# Changing a nanobody's side chains against a KSB1 peptidylprolyl isomerase

A site built mostly from loops asks a binder to cover greasy side chains while finding partners for the polar groups among them. This site, on a peptidylprolyl isomerase from a candidate division KSB1 bacterium, mixes aromatic rings and methionines with charged residues and exposed backbone. Every gain, loss and neutral effect described here, like every structure, is computed rather than measured.

Target sequence: MKPEADHIEVQHILIGFYGSLPGQSLNRPQSEAEALAKQVFEQAQQGADFDALVRQYSNDAYPGRYKLANAGVATTEGEYDRRMMVTGFGDVAFQLEVGEIGMAAYDPEKSKYGWHIIKRLQ

Starting nanobody (VHH): QVQLAESGGGLVQPGGSLRLSCSASGGIDSNYDMGWYRQAPGKQRELVASITGGSSGITNYADSVKGRFTISRDNVEKRVYLEMNNLKPEDTAVYYCNAGYGPFDYWGQGTQVTVSS

Folding the sequences together gives this model.
């Protein structure tokens, strides 16, 4: 595991499926969400405009940008503690280099809302 | 700094009622979806009831509790409630408050509900 930064900023695309997001009426089955997430991840890694992909695909509110402080690090203005995050999201996010894109795959325990395609902005 | 605190659990007879309460503090606001999950010994944690954030307040329930349990929220007091009526032994579990929004996933420590004669 790489040493993790104390503070990062990320943007993400959330791709959910039927039943994964309380309060959203998503109709796509889990298998379609997985396929869509992989497709969008590939587009992002090939240099597509990430902000545009967020607008087009994300089930989270636009812009989906979050400033995070690592576990045990004091938060500053506008930051969230990593421990507030979906575990899979935090684990991917803090291993990214600036500009790098990763994916936290759906897992019923570690990433229960679906797939998070994550770009580290800072 | 963000905390979810459950209360209202306890021992109750079959057919009885309980009201669980969850208070939210710190960075959690009215935009978070909130819900109740439960875990009985030897079983996976399962969704019991959820309510969306914002003004919509859309609710969802597990089939096993429909018609018996009611979730509600108070955005002024930052609380979510679970009214549990006609309780059955199979409702025995630790009940967890959960809050989530976007990449966020917060859990309380849990409160024990035991339904036995």
């Amino acid at each position: 595991m790489k040493p993790e930064a104390d503070h990062i900023e990320v943007q993400h695309i959330l791709i959910g499926f039927y039943g994964s997001l309380p309060g959203q009426s998503l109709n796509r089955p889990q298998s379609e969400a997985e396929a869509l997430a992989k497709q969008v991840f590939e587009q992002a890694q090939q240099g597509a405009d990430f902000d545009a992909l967020v607008r087009q695909y994300s089930n989270d509110a636009y812009p989906g940008r979050y400033k995070l402080a690592n576990a045990g690090v004091a938060t500053t203005e506008g930051e969230y503690d990593r421990r507030m995050m979906v575990t899979g999201f935090g684990d991917v996010a803090f291993q990214l280099e600036v500009g790098e894109i990763g994916m936290a795959a759906y897992d019923p325990e570690k990433s229960k809302y679906g797939w998070h395609i994550i770009k580290r902005l800072q | 700094q963000v905390q979810l605190a459950e209360s209202g659990g306890g021992l109750v007879q079959p057919g009885g009622s309980l009201r669980l309460s969850c208070s939210a503090s710190g960075g959690i606001d009215s935009n978070y979806d909130m819900g109740w999950y439960r875990q009985a010994p030897g079983k996976q944690r399962e969704l019991v009831a959820s309510i969306t954030g914002g003004s919509s307040g859309i609710t969802n329930y597990a089939d096993s509790v429909k018609g018996r349990f009611t979730i509600s929220r108070d955005n002024v007091e930052k609380r979510v409630y679970l009214e549990m009526n006609n309780l059955k032994p199979e409702d025995t579990a630790v009940y967890y408050c959960n809050a989530g929004y976007g990449p966020f996933d917060y859990w309380g420590q849990g409160t024990q509900v035991t339904v036995s004669s």

Residues are numbered sequentially along each chain, without an antibody numbering scheme. The starting binder engages mainly through CDR3, where Pro103 to Tyr106 lie along the target's Met84 to Val86. Each variant is built on, and compared with, the working design, meaning the best so far.

## Tyr101 to Val and Pro103 to Met

Changing Tyr101 to Val and Pro103 to Met in CDR3 gives a variant that scores below the starting design. Tyr101 only grazes the target's Ala61, while Pro103 sits among its His12, Tyr66, Met85 and Phe89. The variant has no reliable pose, so neither change can be singled out.

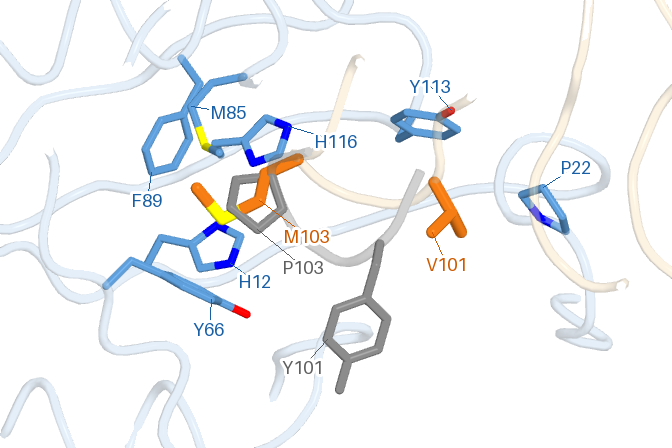
Tyr101 to Val and Pro103 to Met, old side chains gray and new ones orange, with target residues including His12, Tyr66 and Phe89 in blue. Only one of the repeated predictions is pictured each time, with dashes for its possible hydrogen bonds; the description keeps to bonds found in a majority of the models.

## Pro103 to Ile

Pro103 to Ile alone is expected to enhance affinity greatly. Isoleucine keeps the hydrophobic contacts with the target's Tyr66, Met85 and Phe89 and the backbone hydrogen bond to Val86. The pose shifts: binder Tyr101 reaches target Leu21 and Gly100 bonds to target Tyr113, while framework Tyr37 and CDR3 Asn98 release target Lys112. Removing proline's constraint may let the loop settle better. This becomes the working design.

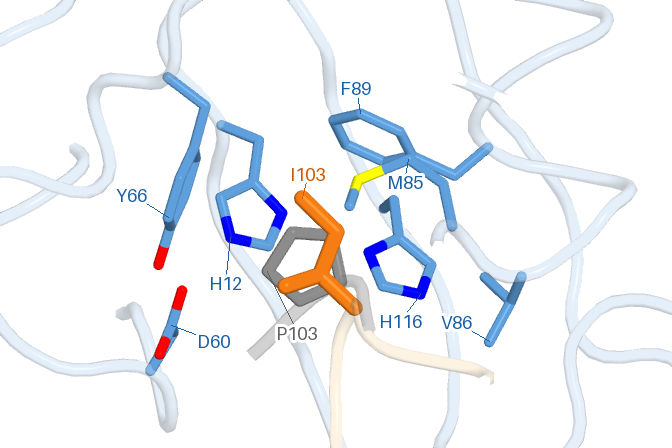
Pro103 to Ile, with target Tyr66, Met85, Val86 and Phe89.

## Tyr101 to Asp

With Tyr101 changed to Asp, the binder scores below the working design. The tyrosine now rests against the target's Leu21 and Pro22 and hydrogen-bonds to Gln24 and the Pro22 backbone. Short, charged aspartate only brushes Leu21 and Tyr113, and probably cannot cover this nonpolar patch.

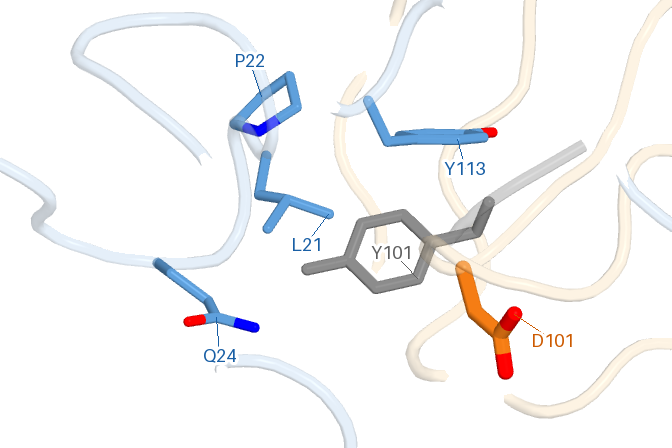
Tyr101 to Asp, with target Leu21, Pro22, Gln24 and Tyr113.

## Phe104 to Ile

A large drop in predicted affinity follows the change of CDR3 Phe104 to Ile. The ring lies against the target's Tyr66, Tyr80 and Met85; isoleucine, in a shifted pose, keeps Tyr80 and meets Met84 but loses the others. Hydrophobicity alone seems insufficient where a flat ring can span neighbouring tyrosines.

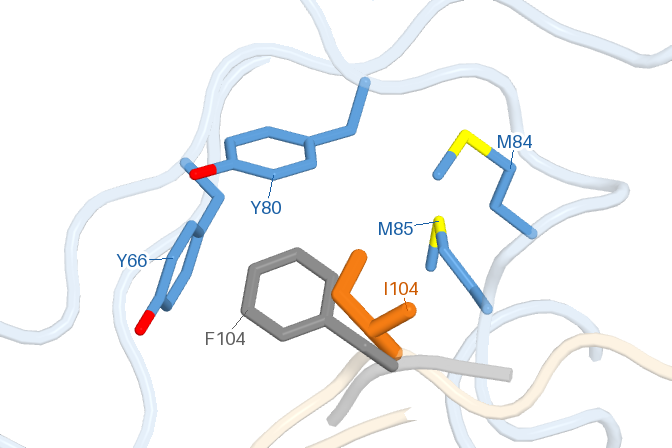
Phe104 to Ile, with target Tyr66, Tyr80, Met84 and Met85.

## Asp33 to Ser and Gly53 to Leu

Asp33 to Ser in CDR1, with Gly53 to Leu in CDR2, scores about level with the working design and is not kept. Serine gives up a salt bridge to the target's Lys112, and leucine finds no stable partner. Binder Asp105 pairs with that lysine instead, which may compensate.

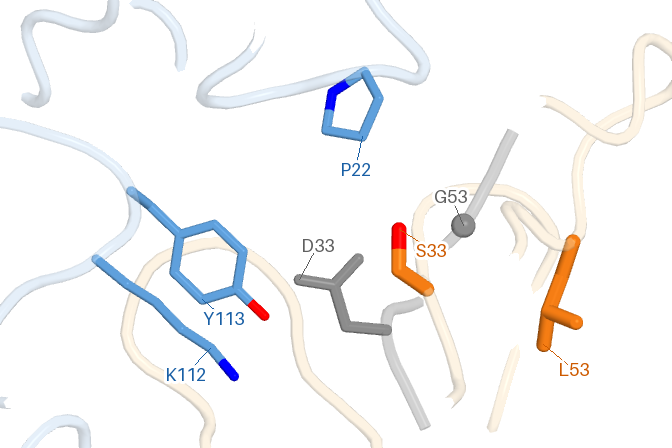
Asp33 to Ser and Gly53 to Leu, with target Pro22, Lys112 and Tyr113.

## Tyr101 to Ser

Tyr101 to Ser is expected to reduce affinity sharply. The backbone hydrogen bond to the target's Tyr113 survives, but the contacts with Leu21, Pro22 and Gln24 vanish. A hydroxyl apparently does little here without the ring that carries it outward.

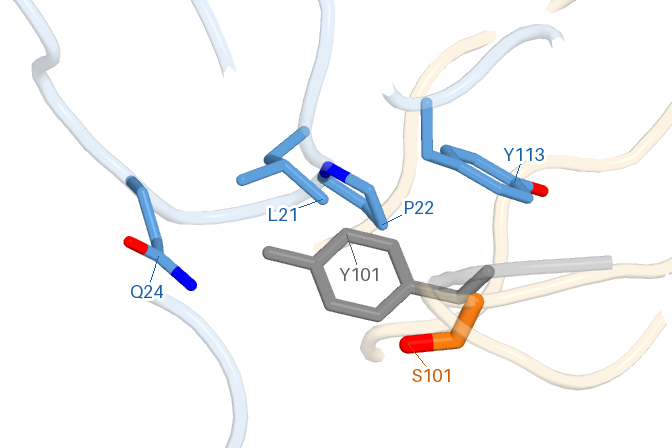
Tyr101 to Ser, with target Leu21, Pro22, Gln24 and Tyr113.

## Asp33 to Gly and Gly102 to Ser

The variant combining Asp33 to Gly with CDR3 Gly102 to Ser scores below the working design. Gly102 makes only glancing contacts, whereas serine hydrogen-bonds to the target's Asp60. However, the binder loses Asp33's salt bridge to target Lys112 and Tyr101's bond to the target's Pro22 backbone. Either change could be responsible.

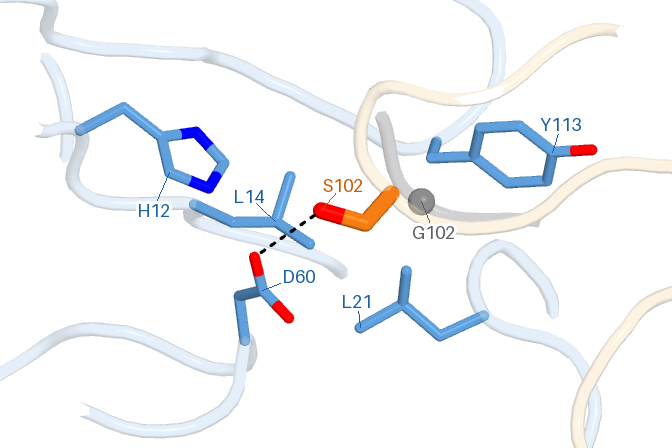
Gly102 to Ser, with target Leu14, Leu21 and Asp60.

## Tyr101 to Arg and Gly102 to Lys

Together, Tyr101 to Arg and Gly102 to Lys lower the predicted affinity. Lysine lies against the target's Leu14 and forms a salt bridge with Asp60. Arginine retains the bond to the target's Pro22 backbone but loses the ring's nonpolar contacts, a cost that may outweigh the new ion pair.

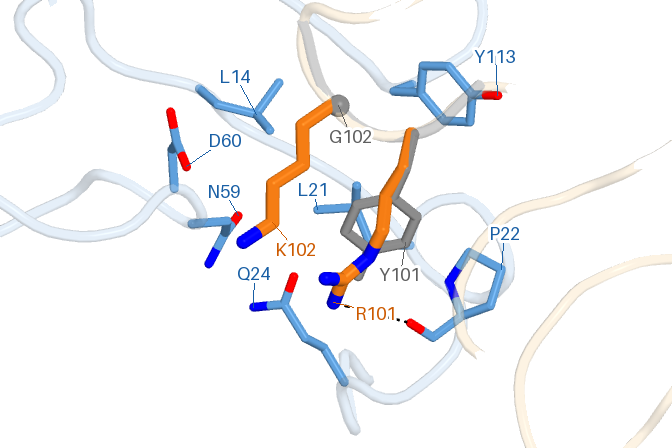
Tyr101 to Arg and Gly102 to Lys, with target Leu14, Leu21, Pro22 and Asp60.

## Tyr101 to Ser and Ile103 to Val

Pairing Tyr101 to Ser with Ile103 to Val scores far below the working design. In a shifted pose, valine preserves isoleucine's contacts and adds the target's His12, while serine hardly engages the target. Since Ser101 alone is already very costly, this says little against valine.

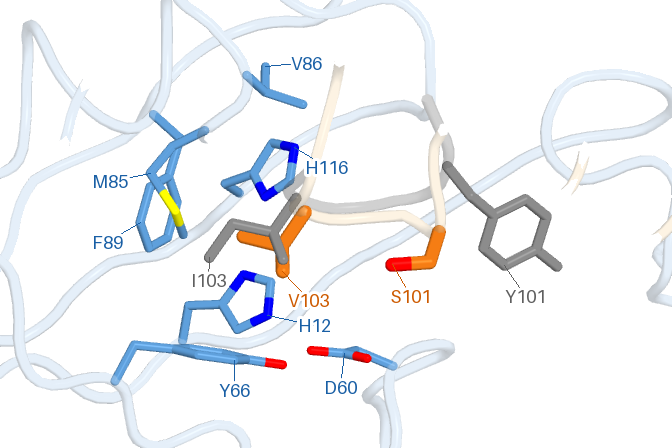
Tyr101 to Ser and Ile103 to Val, with target His12, Tyr66, Met85 and Phe89.

## Tyr106 to Trp

Changing CDR3 Tyr106 to Trp is expected to reduce affinity substantially. Both rings contact the target's Met84, so local contacts do not explain the loss. Binder Tyr101 does lose its hold on target Pro22, suggesting that the bulkier indole disturbs the loop's seating.

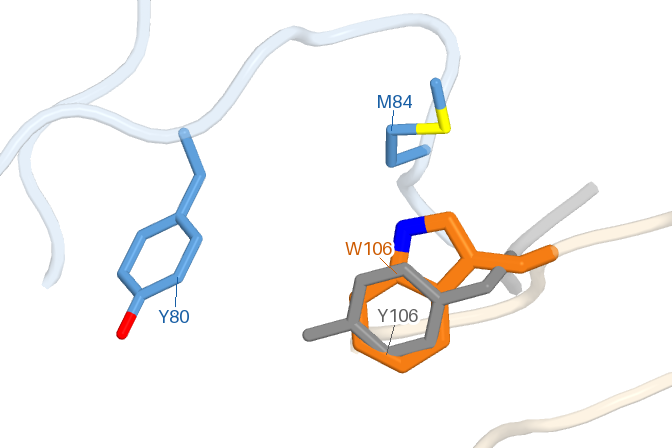
Tyr106 to Trp, with target Tyr80 and Met84.

## Tyr101 to Gly and Asp105 to Phe

Tyr101 to Gly with Asp105 to Phe scores far below the working design. CDR3 Asp105 normally touches the target's Val86 and pairs backbones with Met84. No trustworthy pose emerges, and with the Tyr101 ring also gone, phenylalanine's own effect is unknown.

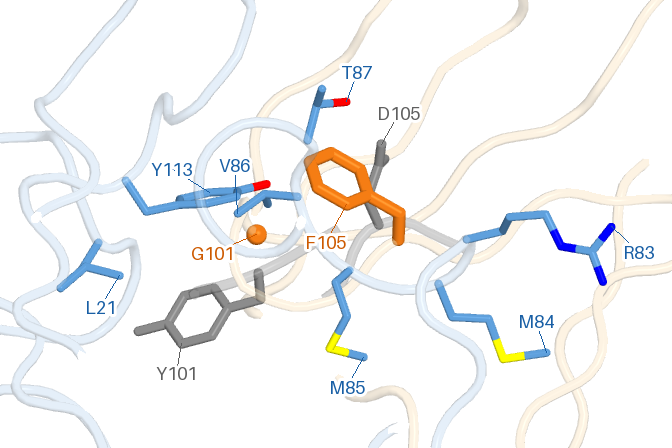
Tyr101 to Gly and Asp105 to Phe, the variant laid onto the earlier design's pose, with target Leu21, Met84, Val86 and Tyr113.

## Gly100 to Ala and Ile103 to Leu

Gly100 to Ala and Ile103 to Leu, both in CDR3, are expected to enhance affinity. Alanine keeps the backbone bond to the target's Tyr113 and adds a methyl against it, although binder Tyr101 loses its own bond there. Leucine extends isoleucine's contacts to the target's His12 and His116. Either may tighten the fit, and both enter the working design.

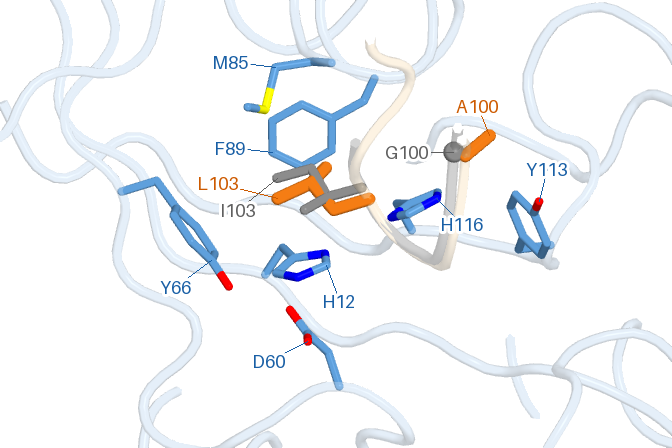
Gly100 to Ala and Ile103 to Leu, with target His12, Tyr113 and His116.

## Gly102 to His

On its own, Gly102 to His scores below the working design. Histidine reaches the target's Leu14 and hydrogen-bonds to Asp60, but binder Gln1, Asn31 and Asp33 lose contacts with target Tyr80, Pro22 and Tyr113, respectively. Accommodating the rigid ring may loosen the interface's edges.

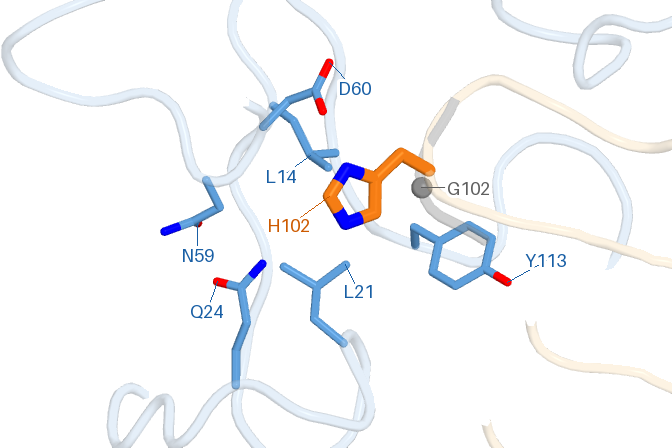
Gly102 to His, with target Leu14, Asn59 and Asp60.

## Thr52 to Ser

Thr52 to Ser in CDR2 leaves predicted affinity essentially unchanged. Neither side chain makes lasting contact with the target in this pose, so the methyl has little to contribute. Threonine stays.

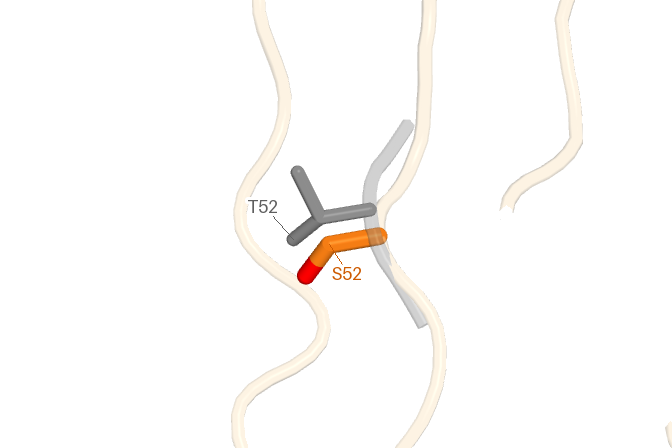
Thr52 to Ser, with no target residue near enough to be drawn.

## Gly54 to Ser and Phe104 to Ile

The binder scores far below the working design when CDR2 Gly54 becomes Ser and Phe104 becomes Ile. Serine makes firmer contact with the target's Pro22, but isoleucine again keeps Tyr80 while losing Tyr66 and Met85. Given its earlier result alone, Ile104 is the likely cause.

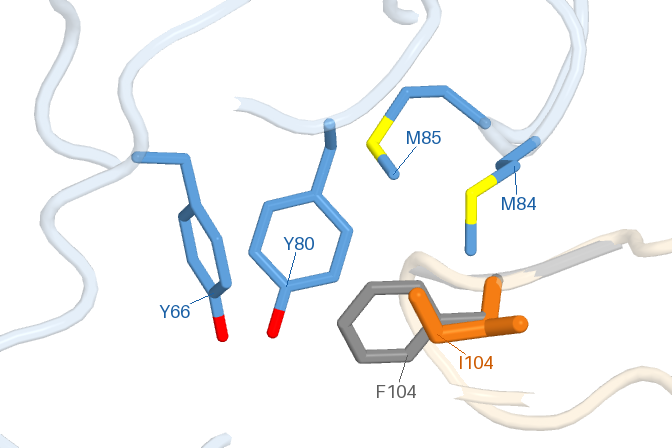
Phe104 to Ile, with target Tyr66, Tyr80, Met84 and Met85.

## Tyr101 to Val and Leu103 to Pro

Tyr101 to Val and Leu103 to Pro are expected to reduce affinity severely. The pair removes the ring from the target's Leu21 and Pro22 and restores proline beside Met85 and Phe89. Both plausibly hurt, but the pose is too uncertain to show how.

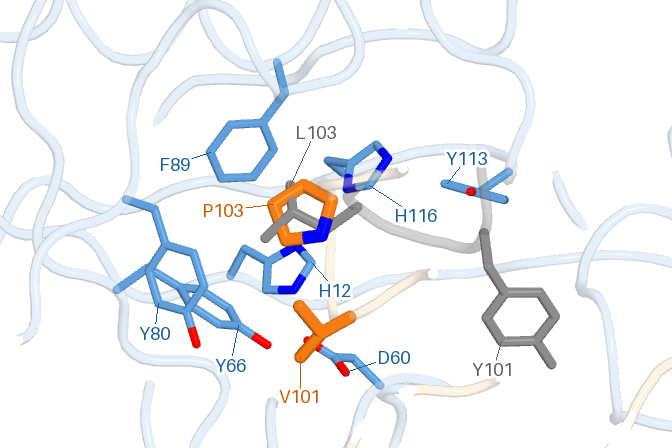
Tyr101 to Val and Leu103 to Pro, with target His12, Tyr66, Phe89 and Tyr113.

## Gly102 to Arg and Leu103 to Val

With Gly102 changed to Arg and Leu103 to Val, the variant scores above the working design and replaces it. Valine keeps all of leucine's partners. Arginine lies along the target's Leu14, forms a salt bridge with Asp60 and hydrogen-bonds to the Asn59 backbone. Its flexible stem and broad charged tip may suit this spot, and unlike Lys102 it has Tyr101 beside it. Neither change is tested alone.

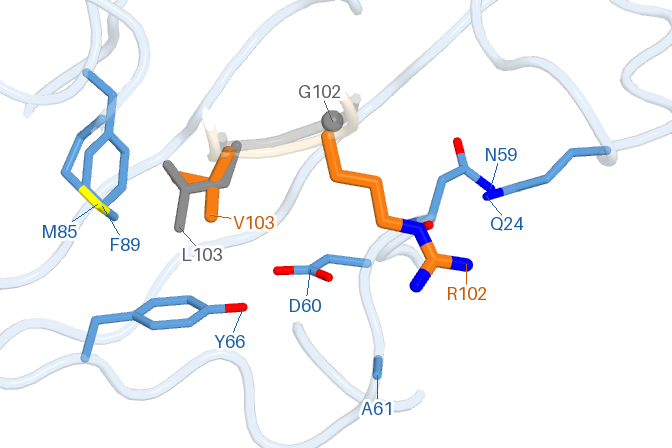
Gly102 to Arg and Leu103 to Val, with target Asn59, Asp60, Tyr66 and Phe89.

## Asp33 to Glu and Tyr101 to Gly

Predicted affinity falls steeply with Asp33 to Glu and Tyr101 to Gly. Glutamate loses aspartate's hydrogen bond to the target's Tyr113, and glycine abandons Leu21 and Pro22. The pose shifts, and binder Ala100 also leaves Tyr113. The missing ring is the likelier cause, although the changes are not separated.

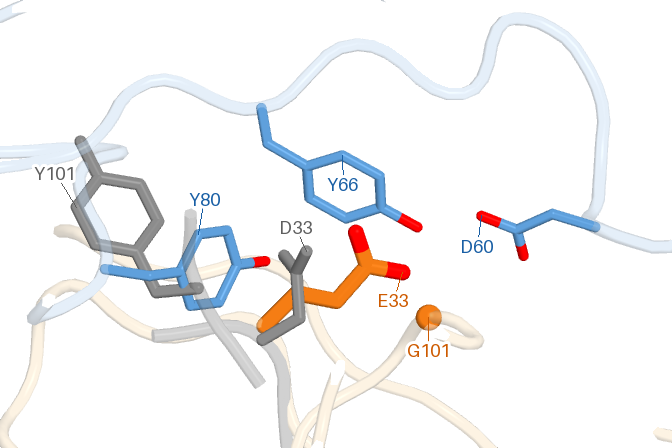
Asp33 to Glu and Tyr101 to Gly, the old binder laid onto the new pose, with target Asp60, Tyr66 and Tyr80.

## What the target wants from a binder

The best design carries Ala100, Arg102 and Val103. It scores far above the start, and its interface is predicted with confidence.

Final sequence: QVQLAESGGGLVQPGGSLRLSCSASGGIDSNYDMGWYRQAPGKQRELVASITGGSSGITNYADSVKGRFTISRDNVEKRVYLEMNNLKPEDTAVYYCNAAYRVFDYWGQGTQVTVSS

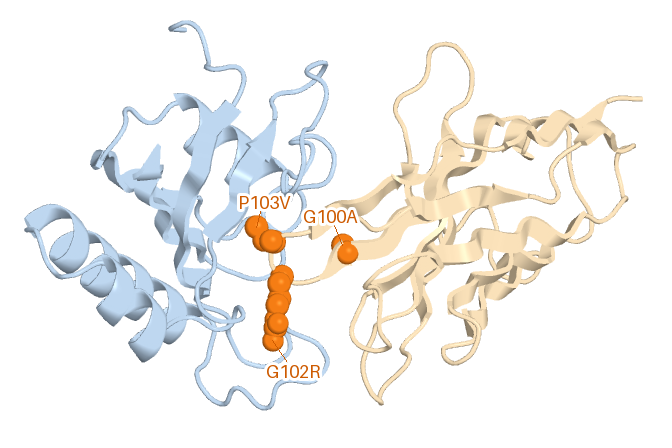
The final complex, target pale blue and binder pale orange, with side chains that differ from the start as orange spheres.

The predictions favor an interface carried by CDR3. Position 103 wants a branched aliphatic side chain in the pocket formed by the target's Tyr66, Met85 and Phe89, with backbone bonds from binder positions 103 and 105 to target Val86 and Met84. Aromatic rings flank it: Tyr101 against the target's Leu21 and Pro22, and Phe104 against its Tyr66 and Tyr80. Alanine at 100, beside target Tyr113, and arginine at 102, facing target Asp60, are also favored, though each is supported only as part of a pair.

The predictions argue against replacing Tyr101, isoleucine at 104, proline at 103, histidine at 102 and tryptophan at 106. The CDR2 changes tried bring no evident gain, and a new bond to the target's Asp60 does not appear to repay contacts lost elsewhere.